# Nanobody design notes for the toxin RelE

The target is the bacterial addiction module toxin RelE.

Target sequence: MLLCIIARQLKIGKIGGTYTLMYEIEYTPQAIEDLQFFRKNDQKQILDNIEIQLQYEPTVETRNRKQMRPNDLAAWELRIGKFRILYNVDEVVLIVEVQRIGEKQGNAFLFRGQQEDV

Starting nanobody sequence: DVQLVESGGGLVQPGGSLRLSCAYSGSVLLIKSIDWYRQAPGKERELVAGIGFRVPGGADSTNYADSVKGRFTISRDSAKNTVYLQMNSLKPEDTAVYYCNARDRWVGGGKNYWGQGTQVTVSS

Predicted starting complex, target first:
Amino acid sequence: MLLCIIARQLKIGKIGGTYTLMYEIEYTPQAIEDLQFFRKNDQKQILDNIEIQLQYEPTVETRNRKQMRPNDLAAWELRIGKFRILYNVDEVVLIVEVQRIGEKQGNAFLFRGQQEDV
Amino acid sequence: DVQLVESGGGLVQPGGSLRLSCAYSGSVLLIKSIDWYRQAPGKERELVAGIGFRVPGGADSTNYADSVKGRFTISRDSAKNTVYLQMNSLKPEDTAVYYCNARDRWVGGGKNYWGQGTQVTVSS
């Protein structure tokens, strides 16, 4: 475990002239099934934006990254247009774990077209 | 899931060249990396070269075993969903079955997928 952490911390990226730790992004089986619900072009848009926005500083709030109220799914939400990405972060091993991939319609979160209590 | 098919192996004389291909399909957008391994008779499978898939606009990362540096080049053509291993200056000790391996982005460090392998024989 410690050797894995050291190896991952050697993967430091540069953003705007500042060095920050790079996170590995992993997907649960449920998130992968959620993703497959969307058209291929949307899948690419979602995956590209997840990489761009969560690889660095995934626990820094922005317009598009928000900490969620307590729930059974995830601590964090990433917004990509109408799409919503629910994720957790392990800051010890530097992993972003994507839990669900869905969309917002009105005030409701939909995953594979099914409303979930979030 | 990811499917892998290797091709391009064959018989070649020492000093010759071959290009191996690893065609990948299935859940292509979730592939994190593709590596080439080789296994000679009676030996363990060993890493030869690897290529890590980077975000759009970034360069793919590559790595090589010391025994092949300067002779082998790994590359990717994403439009064809294919990874290549260009092998130059081949030596008899390069004789092996060559396998490609894909790792995806599934939780737990990703799942591994293997092709069936392609034989490379370097002999006079």

Residues are numbered sequentially along each chain shown. The structures and binding effects described here are all computed predictions; none was measured.

## CDR3 beside the target strand

The first variant carried V107M and G108N, adjacent edits in CDR3, and was predicted to diminish binding greatly against its parent, the starting design. In the parent, V107 lay against the target's E26, Y27, T28 and E97 and shared a backbone-to-backbone hydrogen bond with Y27, while the backbone of G108 hydrogen-bonded to E26. The variant had no reliable modelled placement, so its new contacts are unknown. Longer side chains at both positions may have crowded this close contact. The parent was kept.

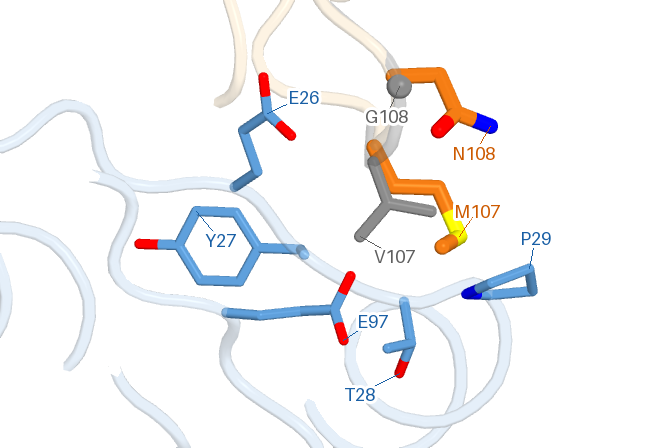
V107M and G108N near target residues E26, Y27, T28, P29 and E97, with the old side chains gray, the new ones orange and the target's residues blue. Here and below, any dashes link polar atoms that lie close in one sampled model; the discussion ignores those that don't recur across predictions.

## CDR1 and CDR2 along the target helices

The next variant paired S27P in CDR1 with P56K in CDR2, and the modelled interface deteriorated badly. S27 had made only slight contact with the target's Q36, and P56 had rested against D48. A lysine near the acidic D48 might look attractive on charge alone, but the variant's position on the target was not predicted with confidence. The contacts do not show which edit did the harm. The parent stayed in place.

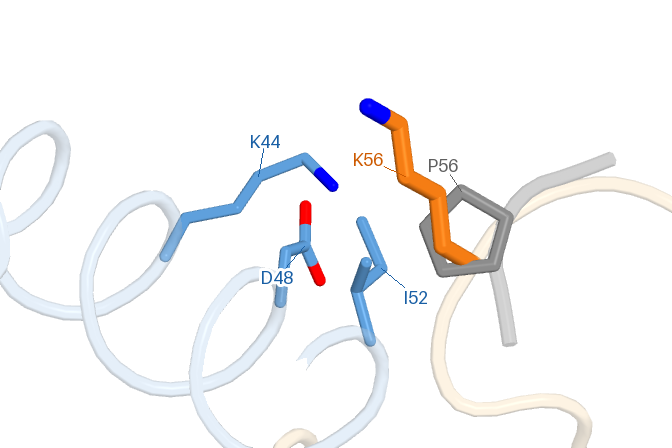
P56K, laid onto the earlier design's pose, near target residues K44, D48 and I52.

S27A and L29N, both in CDR1, came next; this variant fell far behind in the prediction. L29 had covered the target's Q43, K44 and L47, and S27 again had only its slight contact with Q36. No dependable pose came out for the variant. One plausible cost is the polar asparagine, which gives up leucine's hydrophobic contact with L47, though S27A was not tested separately. The parent was unchanged.

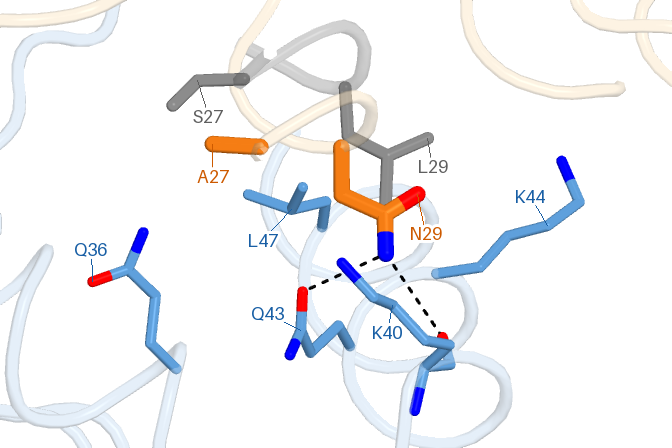
S27A and L29N near target residues Q36, K40, Q43, K44 and L47.

## Hydrophobic contacts of CDR1 and CDR3

L30I in CDR1 was combined with V107I in CDR3, and the pair was predicted to impair binding severely. L30 had touched the target's Y27, I32 and L47; V107 had its contacts along E26 to T28 and with E97, plus the backbone bond to Y27. Both edits kept a hydrophobic side chain, so polarity cannot account for the drop. Without a trustworthy pose for the variant, the cause stays open. The parent remained.

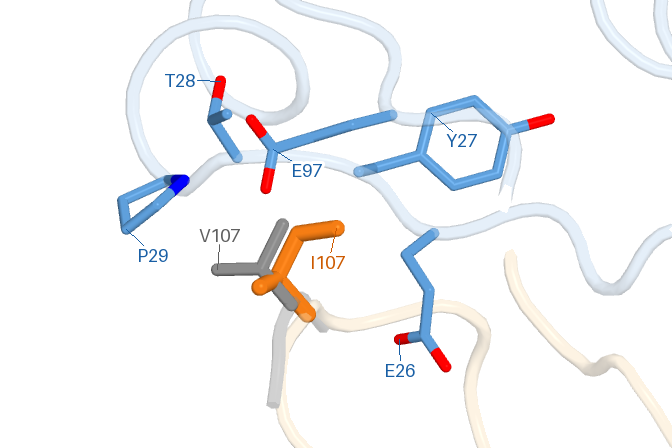
V107I near target residues E26, Y27, T28, P29 and E97.

L29I in CDR1 and W106L in CDR3 followed, and this variant came out ahead in the prediction. I29 kept Q43 and L47 but lost K44, while L106 held the same two target residues as the tryptophan, P29 and I32. Elsewhere, L30 lost its contacts with Y27 and L47. Fewer contacts do not explain a gain, and the two edits cannot be credited separately. This variant became the new parent.

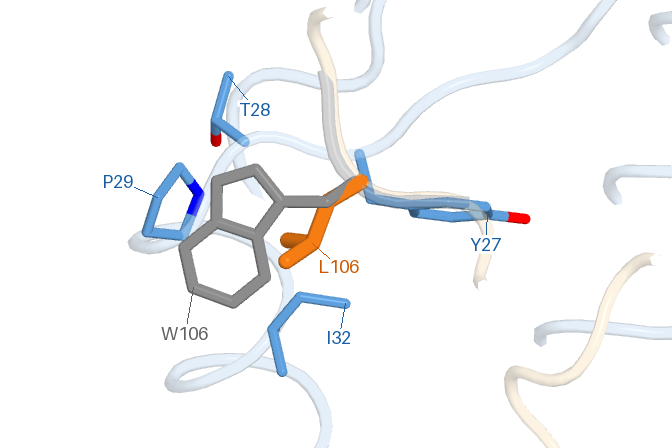
W106L near target residues Y27, T28, P29 and I32.

R105L and L106P, neighbors in CDR3, were predicted to diminish binding greatly. In the parent, R105 formed a salt bridge with the target's E51, lay against Y27 and shared a backbone-to-backbone hydrogen bond with it; L106 touched P29 and I32. The variant's placement was not reliable. Leucine has no charge with which to answer E51, a likely part of the loss, but L106P may have contributed too. The parent was retained.

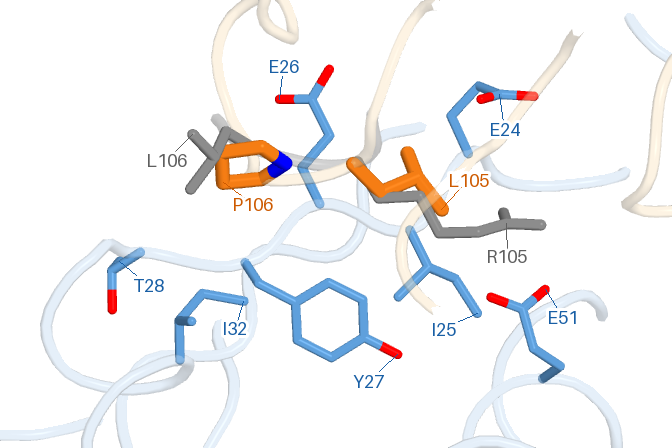
R105L and L106P, laid onto the earlier design's pose, near target residues E24, I25, E26, Y27, T28, I32 and E51.

## CDR2 near D48 and the CDR3 glycines

P56A in CDR2 and G109A in CDR3 together made a variant whose modelled interface deteriorated sharply. P56 had touched the target's D48 and E51, whereas A56 only grazed I52. At the other site, the backbone hydrogen bond from G109 to E26 disappeared, and A109 had no lasting contact with the target. Losing that polar contact probably mattered, though the share due to each edit is unknown. The parent was not replaced.

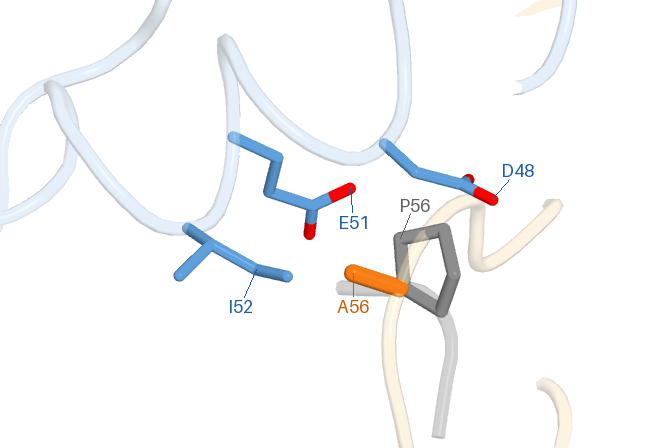
P56A near target residues D48, E51 and I52.

## CDR1 against I32 and L47

I29V and L30R, side by side in CDR1, were predicted to impair binding by a wide margin. I29 had covered the target's Q43 and L47, and L30 had sat against I32. The model could not place the variant confidently. A charged arginine is a poor match for the hydrophobic I32, which may explain some of the drop; the shorter valine may also have played a part. The parent carried on.

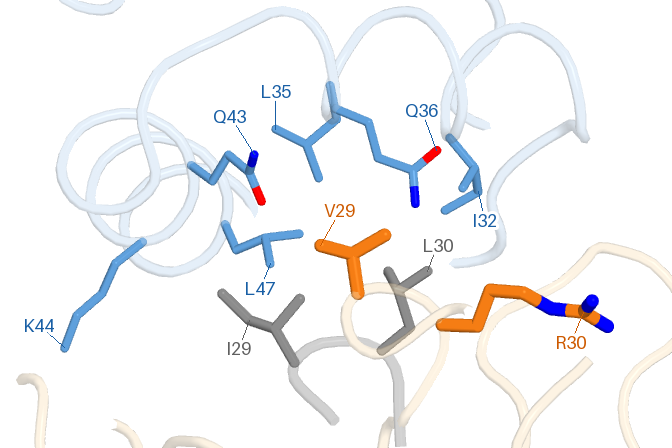
I29V and L30R near target residues I32, L35, Q36, Q43, K44 and L47.

## Position 106 and the neighboring glycines

L106F and K111S, both in CDR3, came out behind in the prediction, a plain loss rather than a large one. F106 touched the same target residues as leucine, P29 and I32, and position 111 had no lasting contact before or after. The listed contacts therefore do not explain the result. The parent stayed.

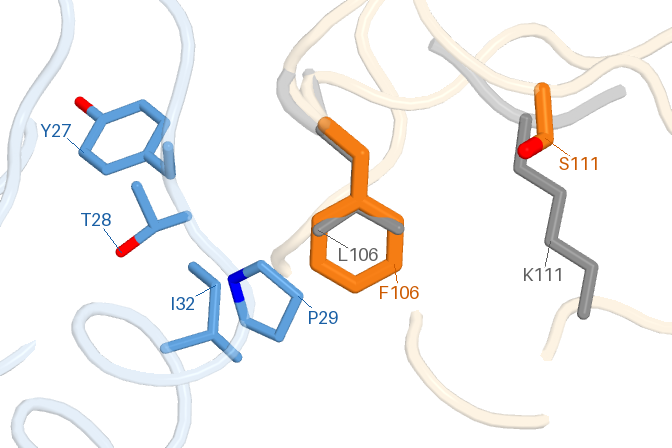
L106F and K111S near target residues Y27, T28, P29 and I32.

G108R and G109H, also in CDR3, were predicted to diminish binding greatly. Both glycines had made backbone hydrogen bonds to the target's E26. Arginine's positive charge could in principle suit that glutamate, yet no credible pose emerged. Large side chains where there had been none may have disturbed the close backbone contact. The parent was kept.

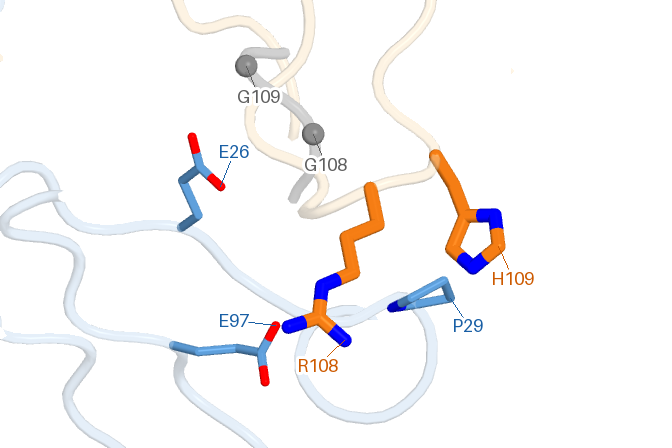
G108R and G109H near target residues E26, P29 and E97.

P56V in CDR2 was then joined to G109N in CDR3, and the variant was predicted to impair binding, again a plain loss. V56 moved from D48 and E51 to the hydrophobic I52, while N109 lost the backbone hydrogen bond and only brushed E26. The weakened contact at E26 is a reasonable suspect, but the edits were not separated. The parent held its place.

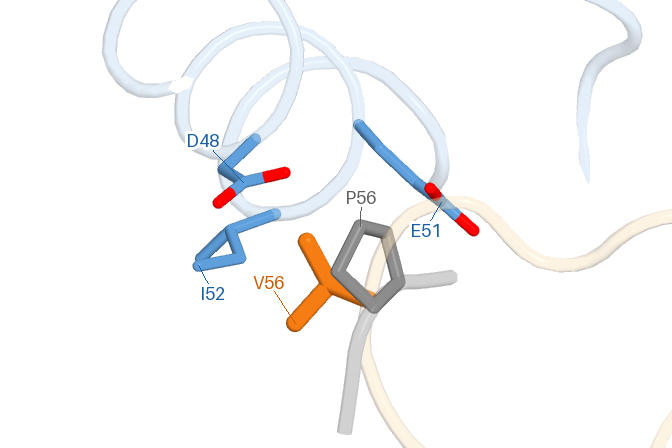
P56V near target residues D48, E51 and I52.

## CDR2 near K11 and CDR3 near I32

G52E in CDR2 and L106Q in CDR3 were predicted to boost binding. G52 had made no lasting contact; E52 came into slight contact with the target's K11, where opposite charges may help. Q106 kept I32 but gave up P29, and L30 regained L47. Neither edit can claim the gain alone. This variant became the parent.

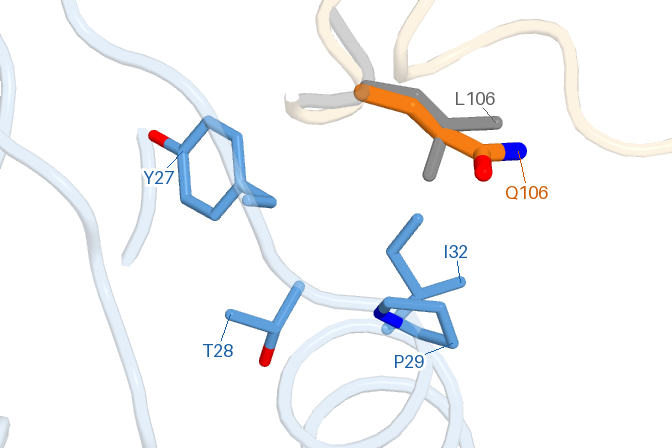
L106Q near target residues Y27, T28, P29 and I32.

## CDR1 at I32, L47 and Q36

S27D and L30E, both in CDR1, left the variant far behind in the prediction. S27 had only skimmed the target's Q36, while L30 had rested on I32 and L47. The variant had no dependable placement. A negative charge in place of leucine would sit poorly against those two hydrophobic residues, a likely cost, though S27D was changed at the same time. The parent was unchanged.

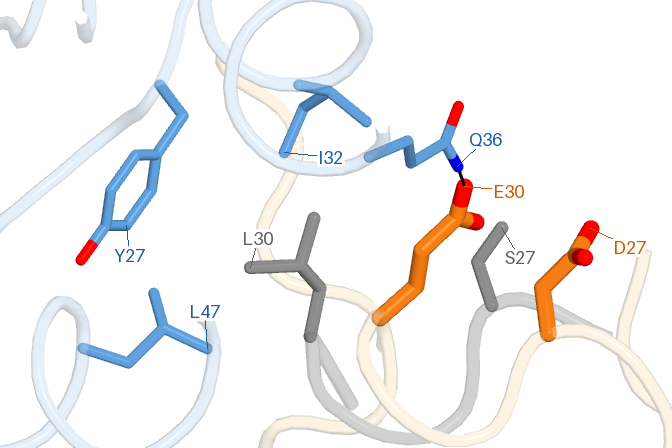
S27D and L30E near target residues Y27, I32, Q36 and L47.

## CDR3 at the strand, CDR1 and CDR2 at the helix

V107T and G108R, adjacent in CDR3, were predicted to diminish binding greatly. T107 kept E26 and the backbone bond to Y27, and its side chain added a hydrogen bond to Y27's backbone, but valine's contacts with Y27, T28 and E97 were lost. R108 lost the backbone hydrogen bond to E26 and had no lasting contact. K32 also moved away from the like-charged K11, which should have eased repulsion. The lost contacts probably outweighed these gains. The parent remained.

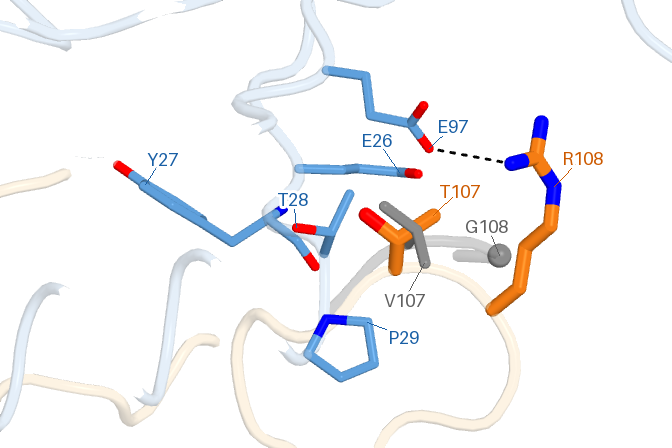
V107T and G108R near target residues E26, Y27, T28, P29 and E97.

I29L in CDR1 and P56G in CDR2 came out ahead in the prediction. L29 kept Q43 and K44 but lost L47, and G56 retained only a slight contact with D48. The neighboring V55 gained contact with D48, perhaps because glycine's lack of a side chain left it room. The edits were not tested apart. This variant became the parent.

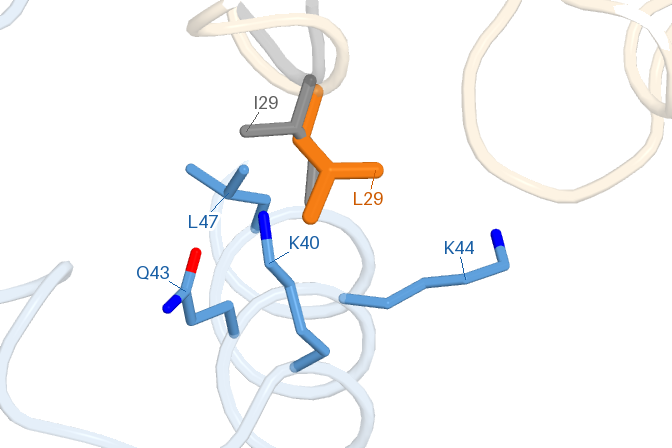
I29L near target residues K40, Q43, K44 and L47.

R105S and G108I, both in CDR3, made the modelled interface deteriorate severely. R105 had its salt bridge with E51 and its contacts with Y27, and G108 its backbone hydrogen bond to E26. No reliable pose was obtained. Uncharged serine cannot replace the salt bridge, a probable cost, while G108I may have added its own. The parent was kept.

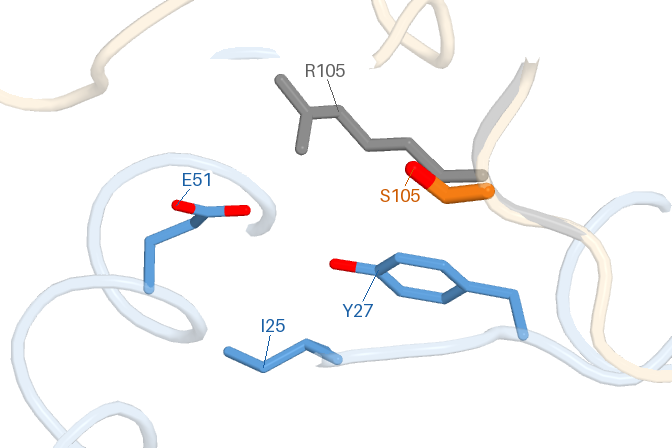
R105S near target residues I25, Y27 and E51.

## The final design

The best design was therefore the variant with I29L and P56G, which also carried G52E and Q106 from earlier. Position 29 had returned to its original leucine. Its binding was predicted to be far better than the starting design's, with moderate confidence in the modelled interface.

Final nanobody sequence: DVQLVESGGGLVQPGGSLRLSCAYSGSVLLIKSIDWYRQAPGKERELVAGIEFRVGGGADSTNYADSVKGRFTISRDSAKNTVYLQMNSLKPEDTAVYYCNARDRQVGGGKNYWGQGTQVTVSS

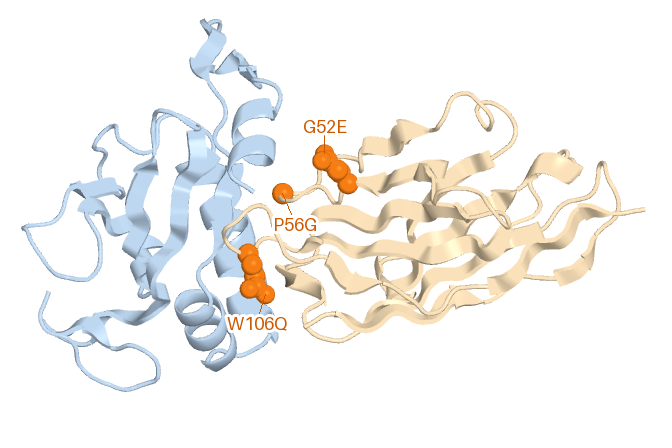
The whole final complex, with the target pale blue, the binder pale orange and the side chains that differ from the start shown as orange spheres.

## What this target wants from a binder

The predictions favored a CDR3 that stays close to the target's E26 and Y27. V107 combined hydrophobic contact with a backbone bond, and methionine, isoleucine and threonine there all belonged to losing variants. G108 and G109 offered backbone hydrogen bonds to E26, and every variant that gave either one a side chain lost ground. Because these edits always came with others, keeping the glycines is a cautious choice, not a proven rule.

Charge mattered too, as far as the contacts show. R105 faced E51, and both variants that removed its charge fell far behind. K32, never edited, kept a salt bridge with E24 in the final model and is worth preserving.

In CDR1, position 30 is best left as leucine against I32 and L47: isoleucine, arginine and glutamate all appeared in heavily losing variants. Position 29 accepted leucine or isoleucine in improving variants, so the choice between them is unsettled; asparagine and valine appeared only in losing ones. Edits at S27 never accompanied a gain.

Position 106 was more tolerant, with leucine and then glutamine in improving variants, while phenylalanine and proline were in losing ones. In CDR2, glycine at position 56 accompanied a gain, unlike lysine, alanine or valine, and V55 supplied contact with D48 and E51. Glutamate at position 52, near K11, is promising but untested alone. The most useful next step would be to test the paired edits one at a time.